# Reviewing a helical minibinder against an Emticicia DUF4468 protein

A tryptophan on a β-strand, the only one in the site, is the landmark of this surface of the DUF4468 domain-containing protein from Emticicia. Many of its strand neighbours are polar, while the adjoining loops carry several phenylalanines. The binder is a three-helix protein of 66 residues.

Target sequence: MYRLLIYLTLLLPATTFAQRVANFSYKNFNAKDFEAYGFWVNANQVGDINYSYKTPEGDIKSMKLQYEGVDMMNGEKAFKVLFPNNLRLYVIPKKNNTLKIASLDGKYSKTFRWLYEGPVEGRGTFCEACAENAAEATKLLTTYYLK

Starting binder: GMPPEDMFVVLYQYVNFMLSQNPGKYSPEDREELARLLKQMQKAVEAGDDERVLELKDQILKILRQ

The predicted pose of the binder on its target:
């Protein structure tokens, strides 16, 4: 009797908020050589940021970027990323679910599109934490990287 | 399906994430093996050896999911 009451008490839910973990990547489909940015949201916070690119020798390399917080660029919210060589760029999520990545002075920019432009079926079963579509990826960036 | 180059990039990013989120799960030996397998996968992508790419993906995932 008493032990059943303890079990019923323990069955009362502790209210916890779900922790969001997600990966999503954007590719420059206009580039001659492969380049892409990958973003994580981890425990409802900014996670790792990776830049991947093809070297002139044909190797694909990746580097971790540093998140440097939110700023404004020409009236749009942006966040800054810092490369290991101290290059800083703005990342500007757009309403059409692309990313504009620009120099701080705004003179040079590139447009990146969500890496899985086609059906999700091809990205494989291994990416349990991947965002499901471009709109979700934009929402994750605006919610966590631009807050 | 996903082009092999894109698959390699996604898997590379996933490995880095899993290592960072689970520091106690993966031994130094696991980390060395993952690095070796990723390098081999990169070479297989460059060579157009799609079957080898899929084999290496499976080997990497086996370590990650231990």
């Amino acid at each position: 009797m008493y032990r059943l009451l303890i079990y019923l008490t323990l069955l009362l839910p502790a209210t916890t908020f779900a922790q969001r973990v997600a990966n999503f990547s954007y590719k420059n489909f206009n580039a001659k050589d492969f380049e892409a940015y990958g973003f994580w949201v981890n425990a409802n916070q900014v996670g790792d940021i990776n830049y991947s690119y093809k070297t002139p020798e044909g190797d694909i390399k990746s580097m971790k970027l540093q998140y440097e917080g939110v700023d404004m660029m020409n009236g749009e919210k942006a966040f800054k990323v810092l490369f290991p060589n101290n290059l800083r760029l703005y990342v500007i999520p757009k309403k059409n679910n692309t990313l504009k990545i620009a120099s701080l002075d705004g003179k040079y920019s590139k447009t990146f599109r969500w890496l899985y432009e086609g059906p999700v079926e091809g990205r494989g079963t291994f990416c349990e934490a991947c965002a499901e579509n471009a709109a979700e990826a934009t929402k994750l960036l605006t919610t966590y990287y631009l807050k | 399906g996903m082009p092999p180059e894109d698959m390699f990039v996604v898997l590379y990013q996933y490995v880095n994430f899993m290592l960072s989120q689970n520091p106690g799960k993966y031994s130094p030996e696991d980390r060395e093996e993952l690095a070796r397998l990723l390098k081999q996968m990169q070479k297989a992508v460059e060579a157009g050896d799609d079957e080898r790419v899929l084999e290496l993906k499976d080997q990497i995932l086996k370590i990650l999911r231990q």

All structures and binding effects here come from computation, not from experiment. Each round mutates the baseline, meaning the best binder so far, and is judged against it.

## Round 1: Asn16 to Gln

Changing Asn16 to Gln in helix 1 makes the design rank far better. The starting binder has no reliable placement on the target, so there are no earlier contacts to compare. Gln16 keeps the amide and adds a methylene, yet only grazes target Ser62, which does not explain so large a gain. This design becomes the baseline.

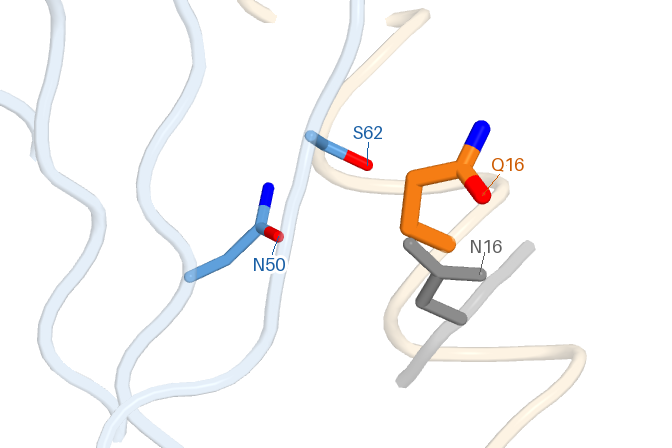
Asn16 to Gln near target Asn50 and Ser62, with the old side chain gray, the new one orange and target residues blue. The close-ups each come from a single predicted structure, whose polar contacts are dashed; a bond that most other predictions lack is treated as absent in the text.

## Round 2: Arg65 to Asn

Arg65 to Asn, in helix 3, is predicted to bind far worse. The arginine hydrogen-bonds to the backbone of target Phe126, whereas asparagine finds no lasting partner, probably because it is too short. Binder Phe8 and Val9 also leave target Phe29. New contacts, including a salt bridge from binder Asp6 to target Lys27, do not appear to compensate.

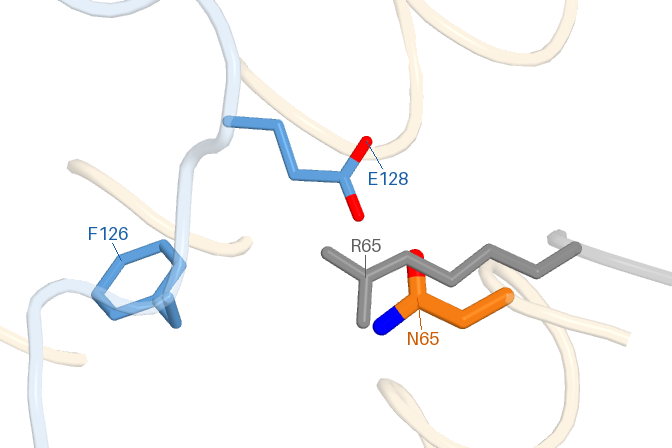
Arg65 to Asn beside target Phe126 and Glu128.

## Round 3: Glu5 to Lys, Tyr14 to Ile, Phe17 to Trp

Predicted affinity decreases sharply with Glu5 to Lys, Tyr14 to Ile and Phe17 to Trp, all in helix 1. In the baseline, Glu5 brushes target Phe29 and Asn30, Tyr14 rests on target Trp40, and Phe17 lies against target Gln19, Trp40 and Asp48. The mutant cannot be placed with confidence. Disturbed aromatic packing is a plausible cause, but no single mutation can be blamed.

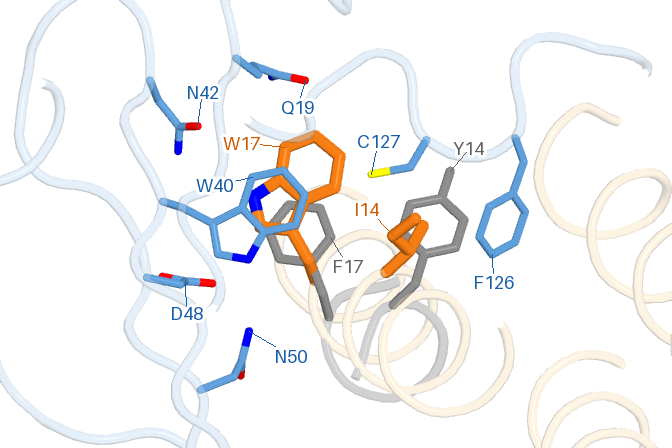
Phe17 to Trp and Tyr14 to Ile, with target Gln19, Trp40, Asp48 and Phe126.

## Round 4: Gln21 to Phe, Leu54 to Phe

Together, Gln21 to Phe in helix 1 and Leu54 to Phe in helix 3 rank far worse. Position 21 trades a hydrogen bond to target Asp48 for packing against Trp40 and Asn42, while position 54 still meets target Val120 and Arg123. Among other shifts, binder Phe8 and Val9 lose target Phe29, so the added bulk may unsettle helix 1.

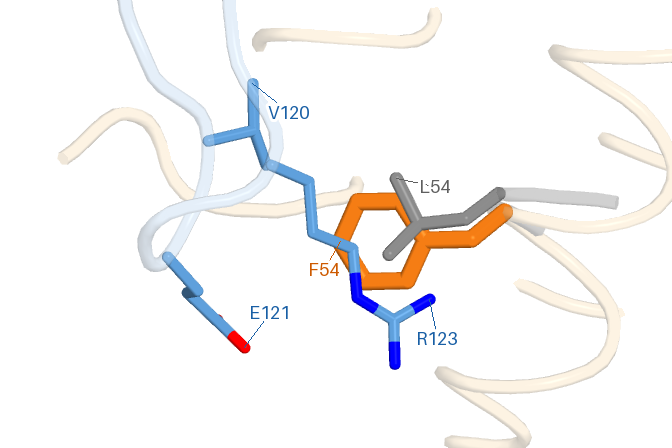
Leu54 to Phe next to target Val120, Glu121 and Arg123.

## Round 5: Gln13 to Asn

Shortening Gln13 to Asn is predicted to diminish binding greatly. From the middle of helix 1, glutamine hydrogen-bonds to target Asn23 and Ser52, both on strands. With asparagine, the binder has no dependable position. Since the amide is retained, reach seems to matter here.

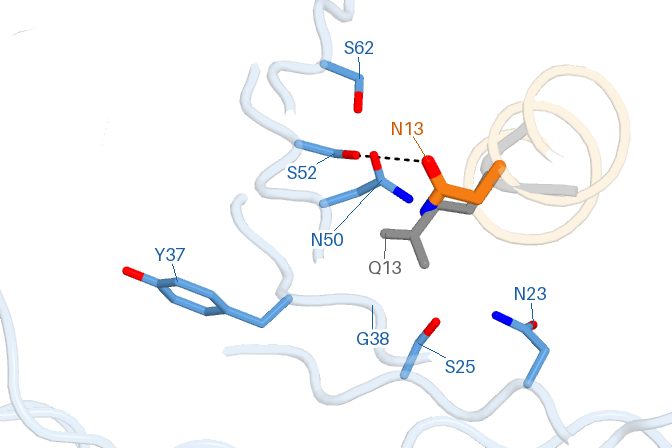
Gln13 to Asn among target Asn23, Gly38, Asn50 and Ser52.

## Round 6: Tyr12 to Phe

The design ranks far worse with Tyr12 to Phe in helix 1. Tyrosine lies along target Ile60, Lys61 and Ser62 and hydrogen-bonds to the Ile60 backbone. Phenylalanine, lacking the hydroxyl, keeps only the Ser62 contact. In this baseline, the hydroxyl may help hold the ring against the strand.

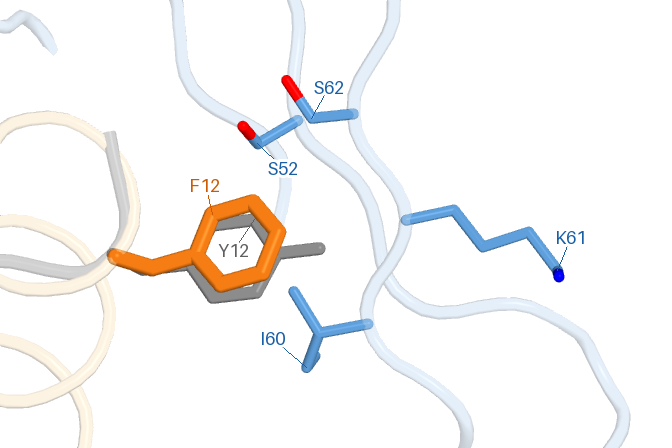
Tyr12 to Phe with target Ser52, Ile60, Lys61 and Ser62.

## Round 7: Glu46 to Leu

Glu46 to Leu, in helix 2, is predicted to bind worse. Glutamate only skims target Phe29 and Gly58, while leucine settles against Phe29. That added hydrophobic contact does not account for the decline, although giving up a charge at a possibly exposed position could carry a cost.

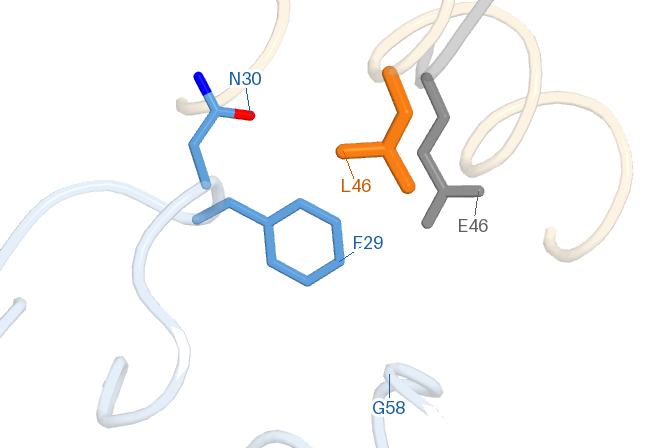
Glu46 to Leu near target Phe29, Asn30 and Gly58.

## Round 8: Gln13 to His

With Gln13 to His, predicted affinity decreases steeply. Histidine keeps the hydrogen bond to target Ser52, exchanges Asn23 for Ser25, and presses against Ala36, Tyr37 and Gly38. Binder Phe8 and Val9 again lose target Phe29, and binder Tyr12 loses target Lys61. The rigid ring may win its local contacts at the expense of the whole helix's fit.

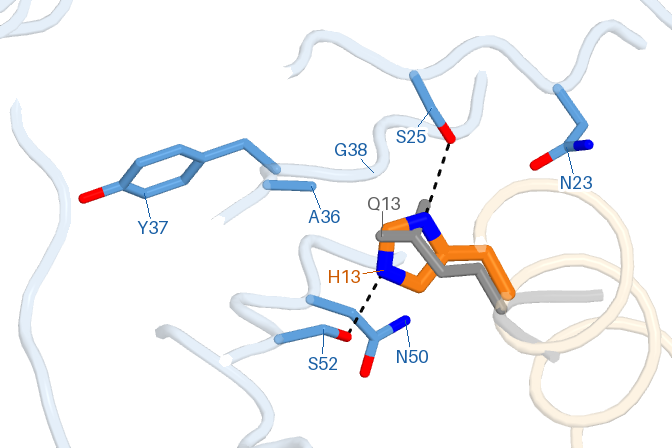
Gln13 to His with target Asn23, Ser25, Ala36, Tyr37, Gly38 and Ser52.

## Round 9: Gln13 to Asn, Gln21 to Arg

The pairing of Gln13 to Asn with Gln21 to Arg ranks far worse. Asn13 bonds to target Ser52 but no longer to Asn23. Arg21 gives up glutamine's hydrogen bond to target Asp48 and makes only glancing contact with Asn42. Either loss could contribute, though round 5 shows that Asn13 alone is enough for a large drop.

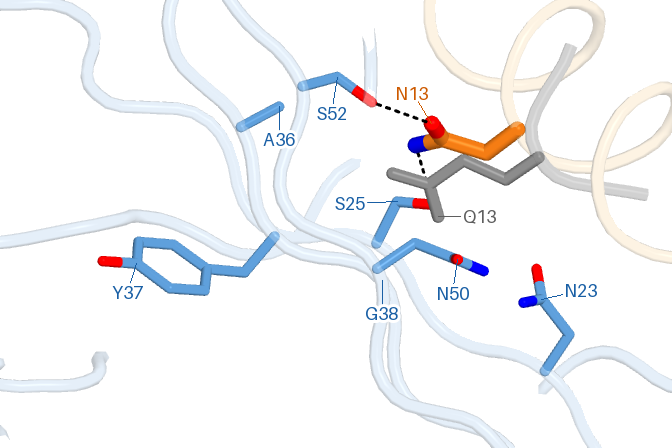
Gln13 to Asn beside target Asn23, Ser25 and Ser52.

## Round 10: Gln13 to Trp

Enlarging Gln13 to Trp is predicted to diminish binding severely. Where glutamine bonds to target Asn23 and Ser52, tryptophan yields no trustworthy model of the complex. The indole is probably too bulky to fit between helix and strands.

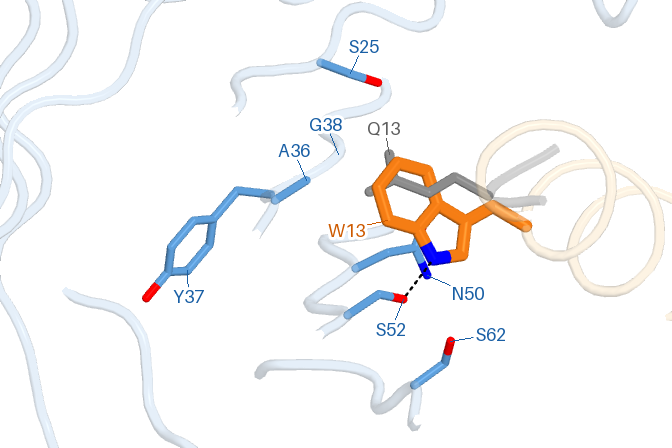
Gln13 to Trp among target Ser25, Gly38, Asn50 and Ser52.

## Round 11: Tyr12 to Phe, Ser20 to Asp

A binder carrying Tyr12 to Phe and Ser20 to Asp is predicted to bind far worse. Phe12 lies against target Ser52, Ile60, Lys61 and Ser62 but lacks the backbone hydrogen bond. Further along helix 1, Ser20's hydrogen bond to target Asp48 gives way to two neighbouring negative charges. Repulsion is likely, but its cost cannot be separated from that of Phe12.

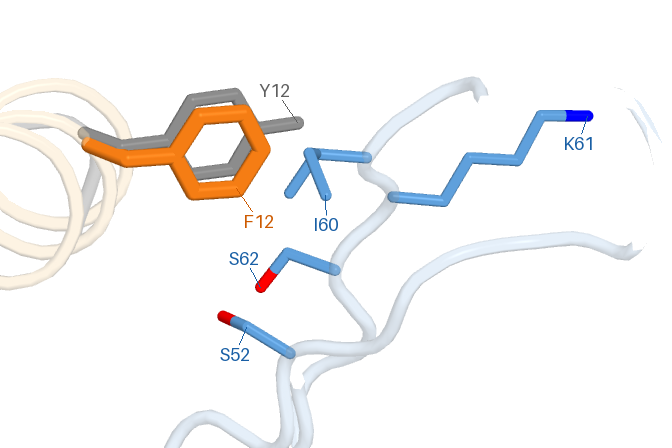
Tyr12 to Phe alongside target Ser52, Ile60, Lys61 and Ser62.

## Round 12: Val9 to Ile, Gln13 to Asn

Val9 to Ile plus Gln13 to Asn ranks far worse. Early in helix 1, isoleucine keeps valine's contacts with target Phe29, Phe34 and Leu115, and binder Val45 also comes to rest on Phe29. Asn13 again retains target Ser52 and loses Asn23. Its earlier results make it the likelier cause, leaving the effect of Ile9 unresolved.

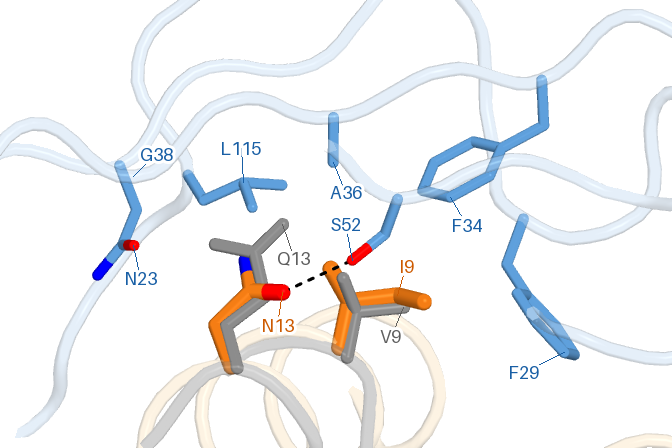
Gln13 to Asn and Val9 to Ile, with target Asn23, Phe29, Phe34, Ser52 and Leu115.

## Round 13: Phe17 to Tyr, Lys57 to Arg

Phe17 to Tyr and Lys57 to Arg are together predicted to boost binding. Tyr17 preserves the ring's packing against target Gln19, Trp40 and Asp48 while adding hydrogen bonds to Gln19 and Asn42, a natural use for a hydroxyl among amides.

In helix 3, Lys57 only brushes target Arg123, Gly124 and Phe126. Arg57 bonds to the Gly124 backbone and leans on Phe126, despite the nearby positive charge of Arg123. Either mutation could supply the gain, and both join Gln16 in the baseline.

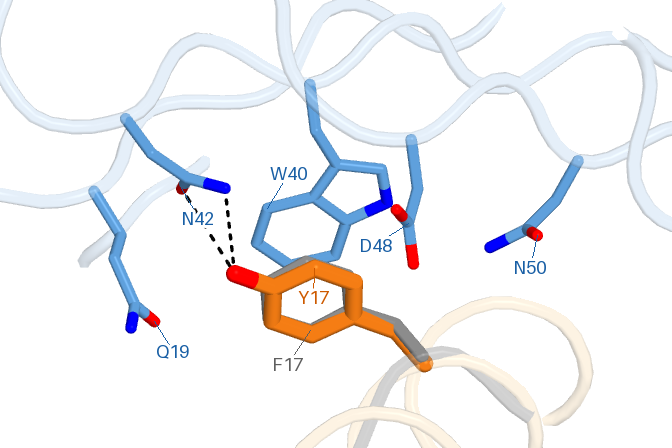
Phe17 to Tyr with target Gln19, Trp40, Asn42 and Asp48.

## Round 14: Tyr12 to Glu, Tyr17 to Lys

Predicted affinity decreases greatly after Tyr12 to Glu and Tyr17 to Lys. Both tyrosines combine packing with hydrogen bonding, the first around target Ile60 and the second around target Trp40. Without them, no convincing binding position emerges. Flexible charged side chains probably cannot replace those broad rings.

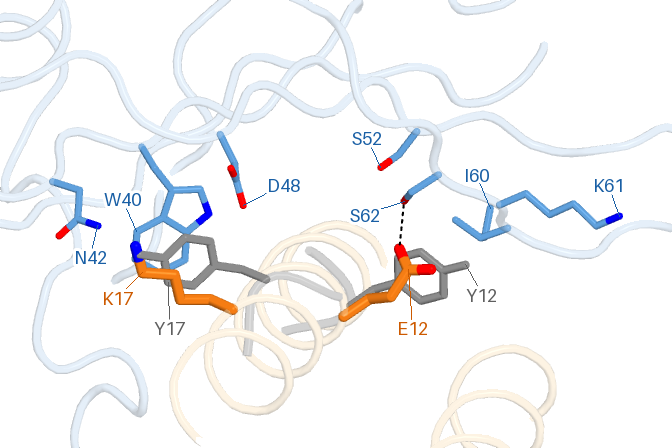
Tyr17 to Lys and Tyr12 to Glu, with target Trp40, Asp48, Ile60 and Lys61.

## Round 15: Gln16 to His, Leu54 to Gln

Combining Gln16 to His with Leu54 to Gln makes the design rank far worse. Gln16 now sits against target Ser62, which histidine hardly touches. Leu54 contacts target Val120 and Arg123 and bonds to the latter through its own backbone, whereas Gln54 holds on to neither. Binder Asp6 also loses a salt bridge to target Arg113. Lost hydrophobic packing may matter, but neither mutation is tested alone.

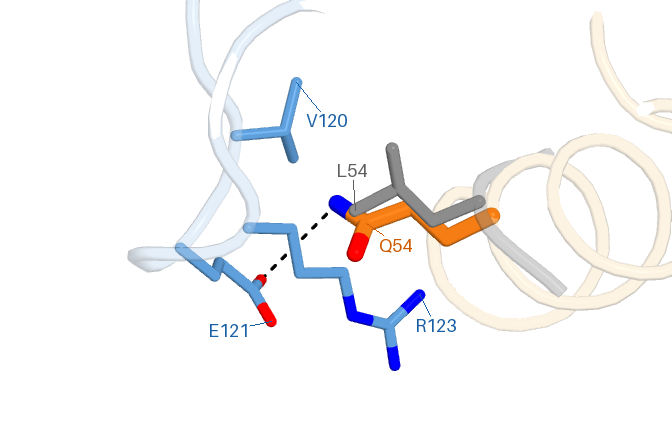
Leu54 to Gln near target Val120, Glu121 and Arg123.

## Round 16: Val9 to Met

Val9 to Met is predicted to bind far worse. Methionine keeps target Phe29 and Phe34 but exchanges Leu115 for Ile60. Binder Met7 gains target Val120, while binder Tyr12 loses target Lys61. The site stays hydrophobic, so compact, branched valine may simply be the better shape.

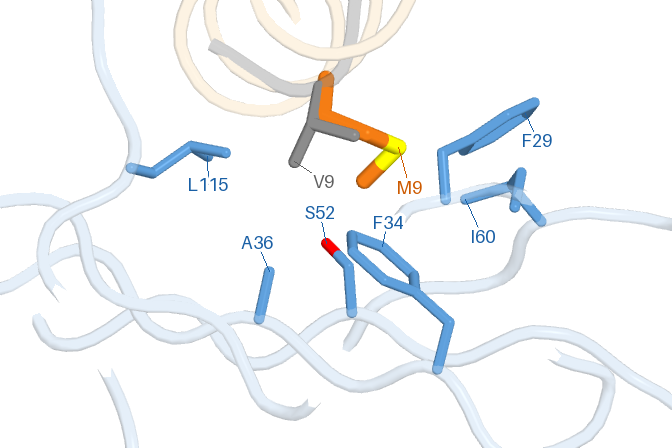
Val9 to Met among target Phe29, Phe34, Ile60 and Leu115.

## Round 17: Met2 to Asn, Tyr12 to Phe, Gln21 to Arg

With Met2 to Asn, Tyr12 to Phe and Gln21 to Arg, predicted affinity increases. Position 2, in a loop, has no persistent target contact before or after. Phe12 loses the bond to the target Ile60 backbone but keeps its packing against Ser52, Ile60, Lys61 and Ser62. Arg21 turns a hydrogen bond with target Asp48 into a salt bridge. Elsewhere, binder Met7 gains target Glu117 and Val120, and binder Asp58 loses a salt bridge to target Arg123.

The new charge pair may offset the missing hydroxyl, but no mutation is isolated. Phe12 and Arg21 both appear in earlier losing designs, which suggests that context matters. All three mutations are kept.

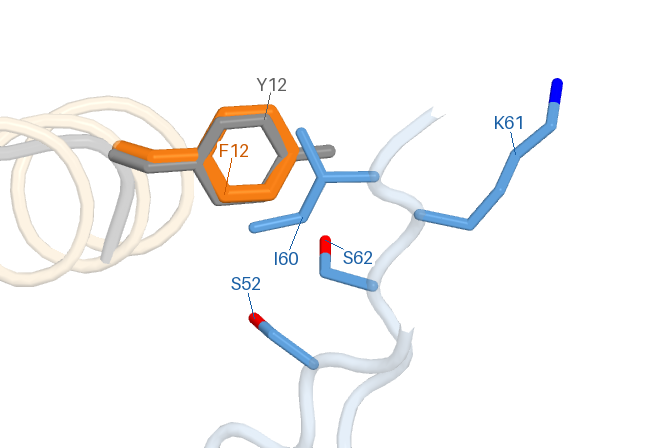
Tyr12 to Phe facing target Ser52, Ile60, Lys61 and Ser62.

## What this target wants from a binder

The round 17 design is the best overall and ranks far better than the start. It carries Met2 to Asn, Tyr12 to Phe, Asn16 to Gln, Phe17 to Tyr, Gln21 to Arg and Lys57 to Arg.

Final binder: GNPPEDMFVVLFQYVQYMLSRNPGKYSPEDREELARLLKQMQKAVEAGDDERVLELRDQILKILRQ

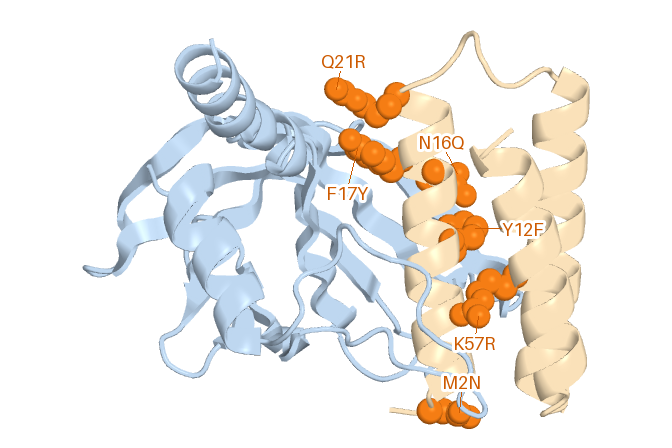
The final complex, with the target pale blue, the binder pale orange and side chains that differ from the start as orange spheres.

The predictions favor an interface built on helix 1, with compact Val9 against target Phe29, Phe34 and Leu115. They favor aromatic rings at binder position 12, along target Ile60 to Ser62, and at positions 14 and 17, on target Trp40. The preferred polar residues are Gln13, which in the final model bonds only to target Ser52, and Gln16, whose advantage remains unexplained. Near target Asp48, the better designs offer hydrogen-bond donors or a positive charge.

On helix 3, the predictions favor Leu54 against target Val120 and Arg123, with the long side chains of Arg57 and Arg65 reaching the target backbone at Gly124 and Phe126.

They disfavor shorter or bulkier residues at binder position 13, methionine at 9, leucine at 46, asparagine at 65, and removing the Tyr12 hydroxyl on its own. On the weaker evidence of combined mutations, they also argue against an acid at 20, charged residues at 12 and 17, and replacing Leu54.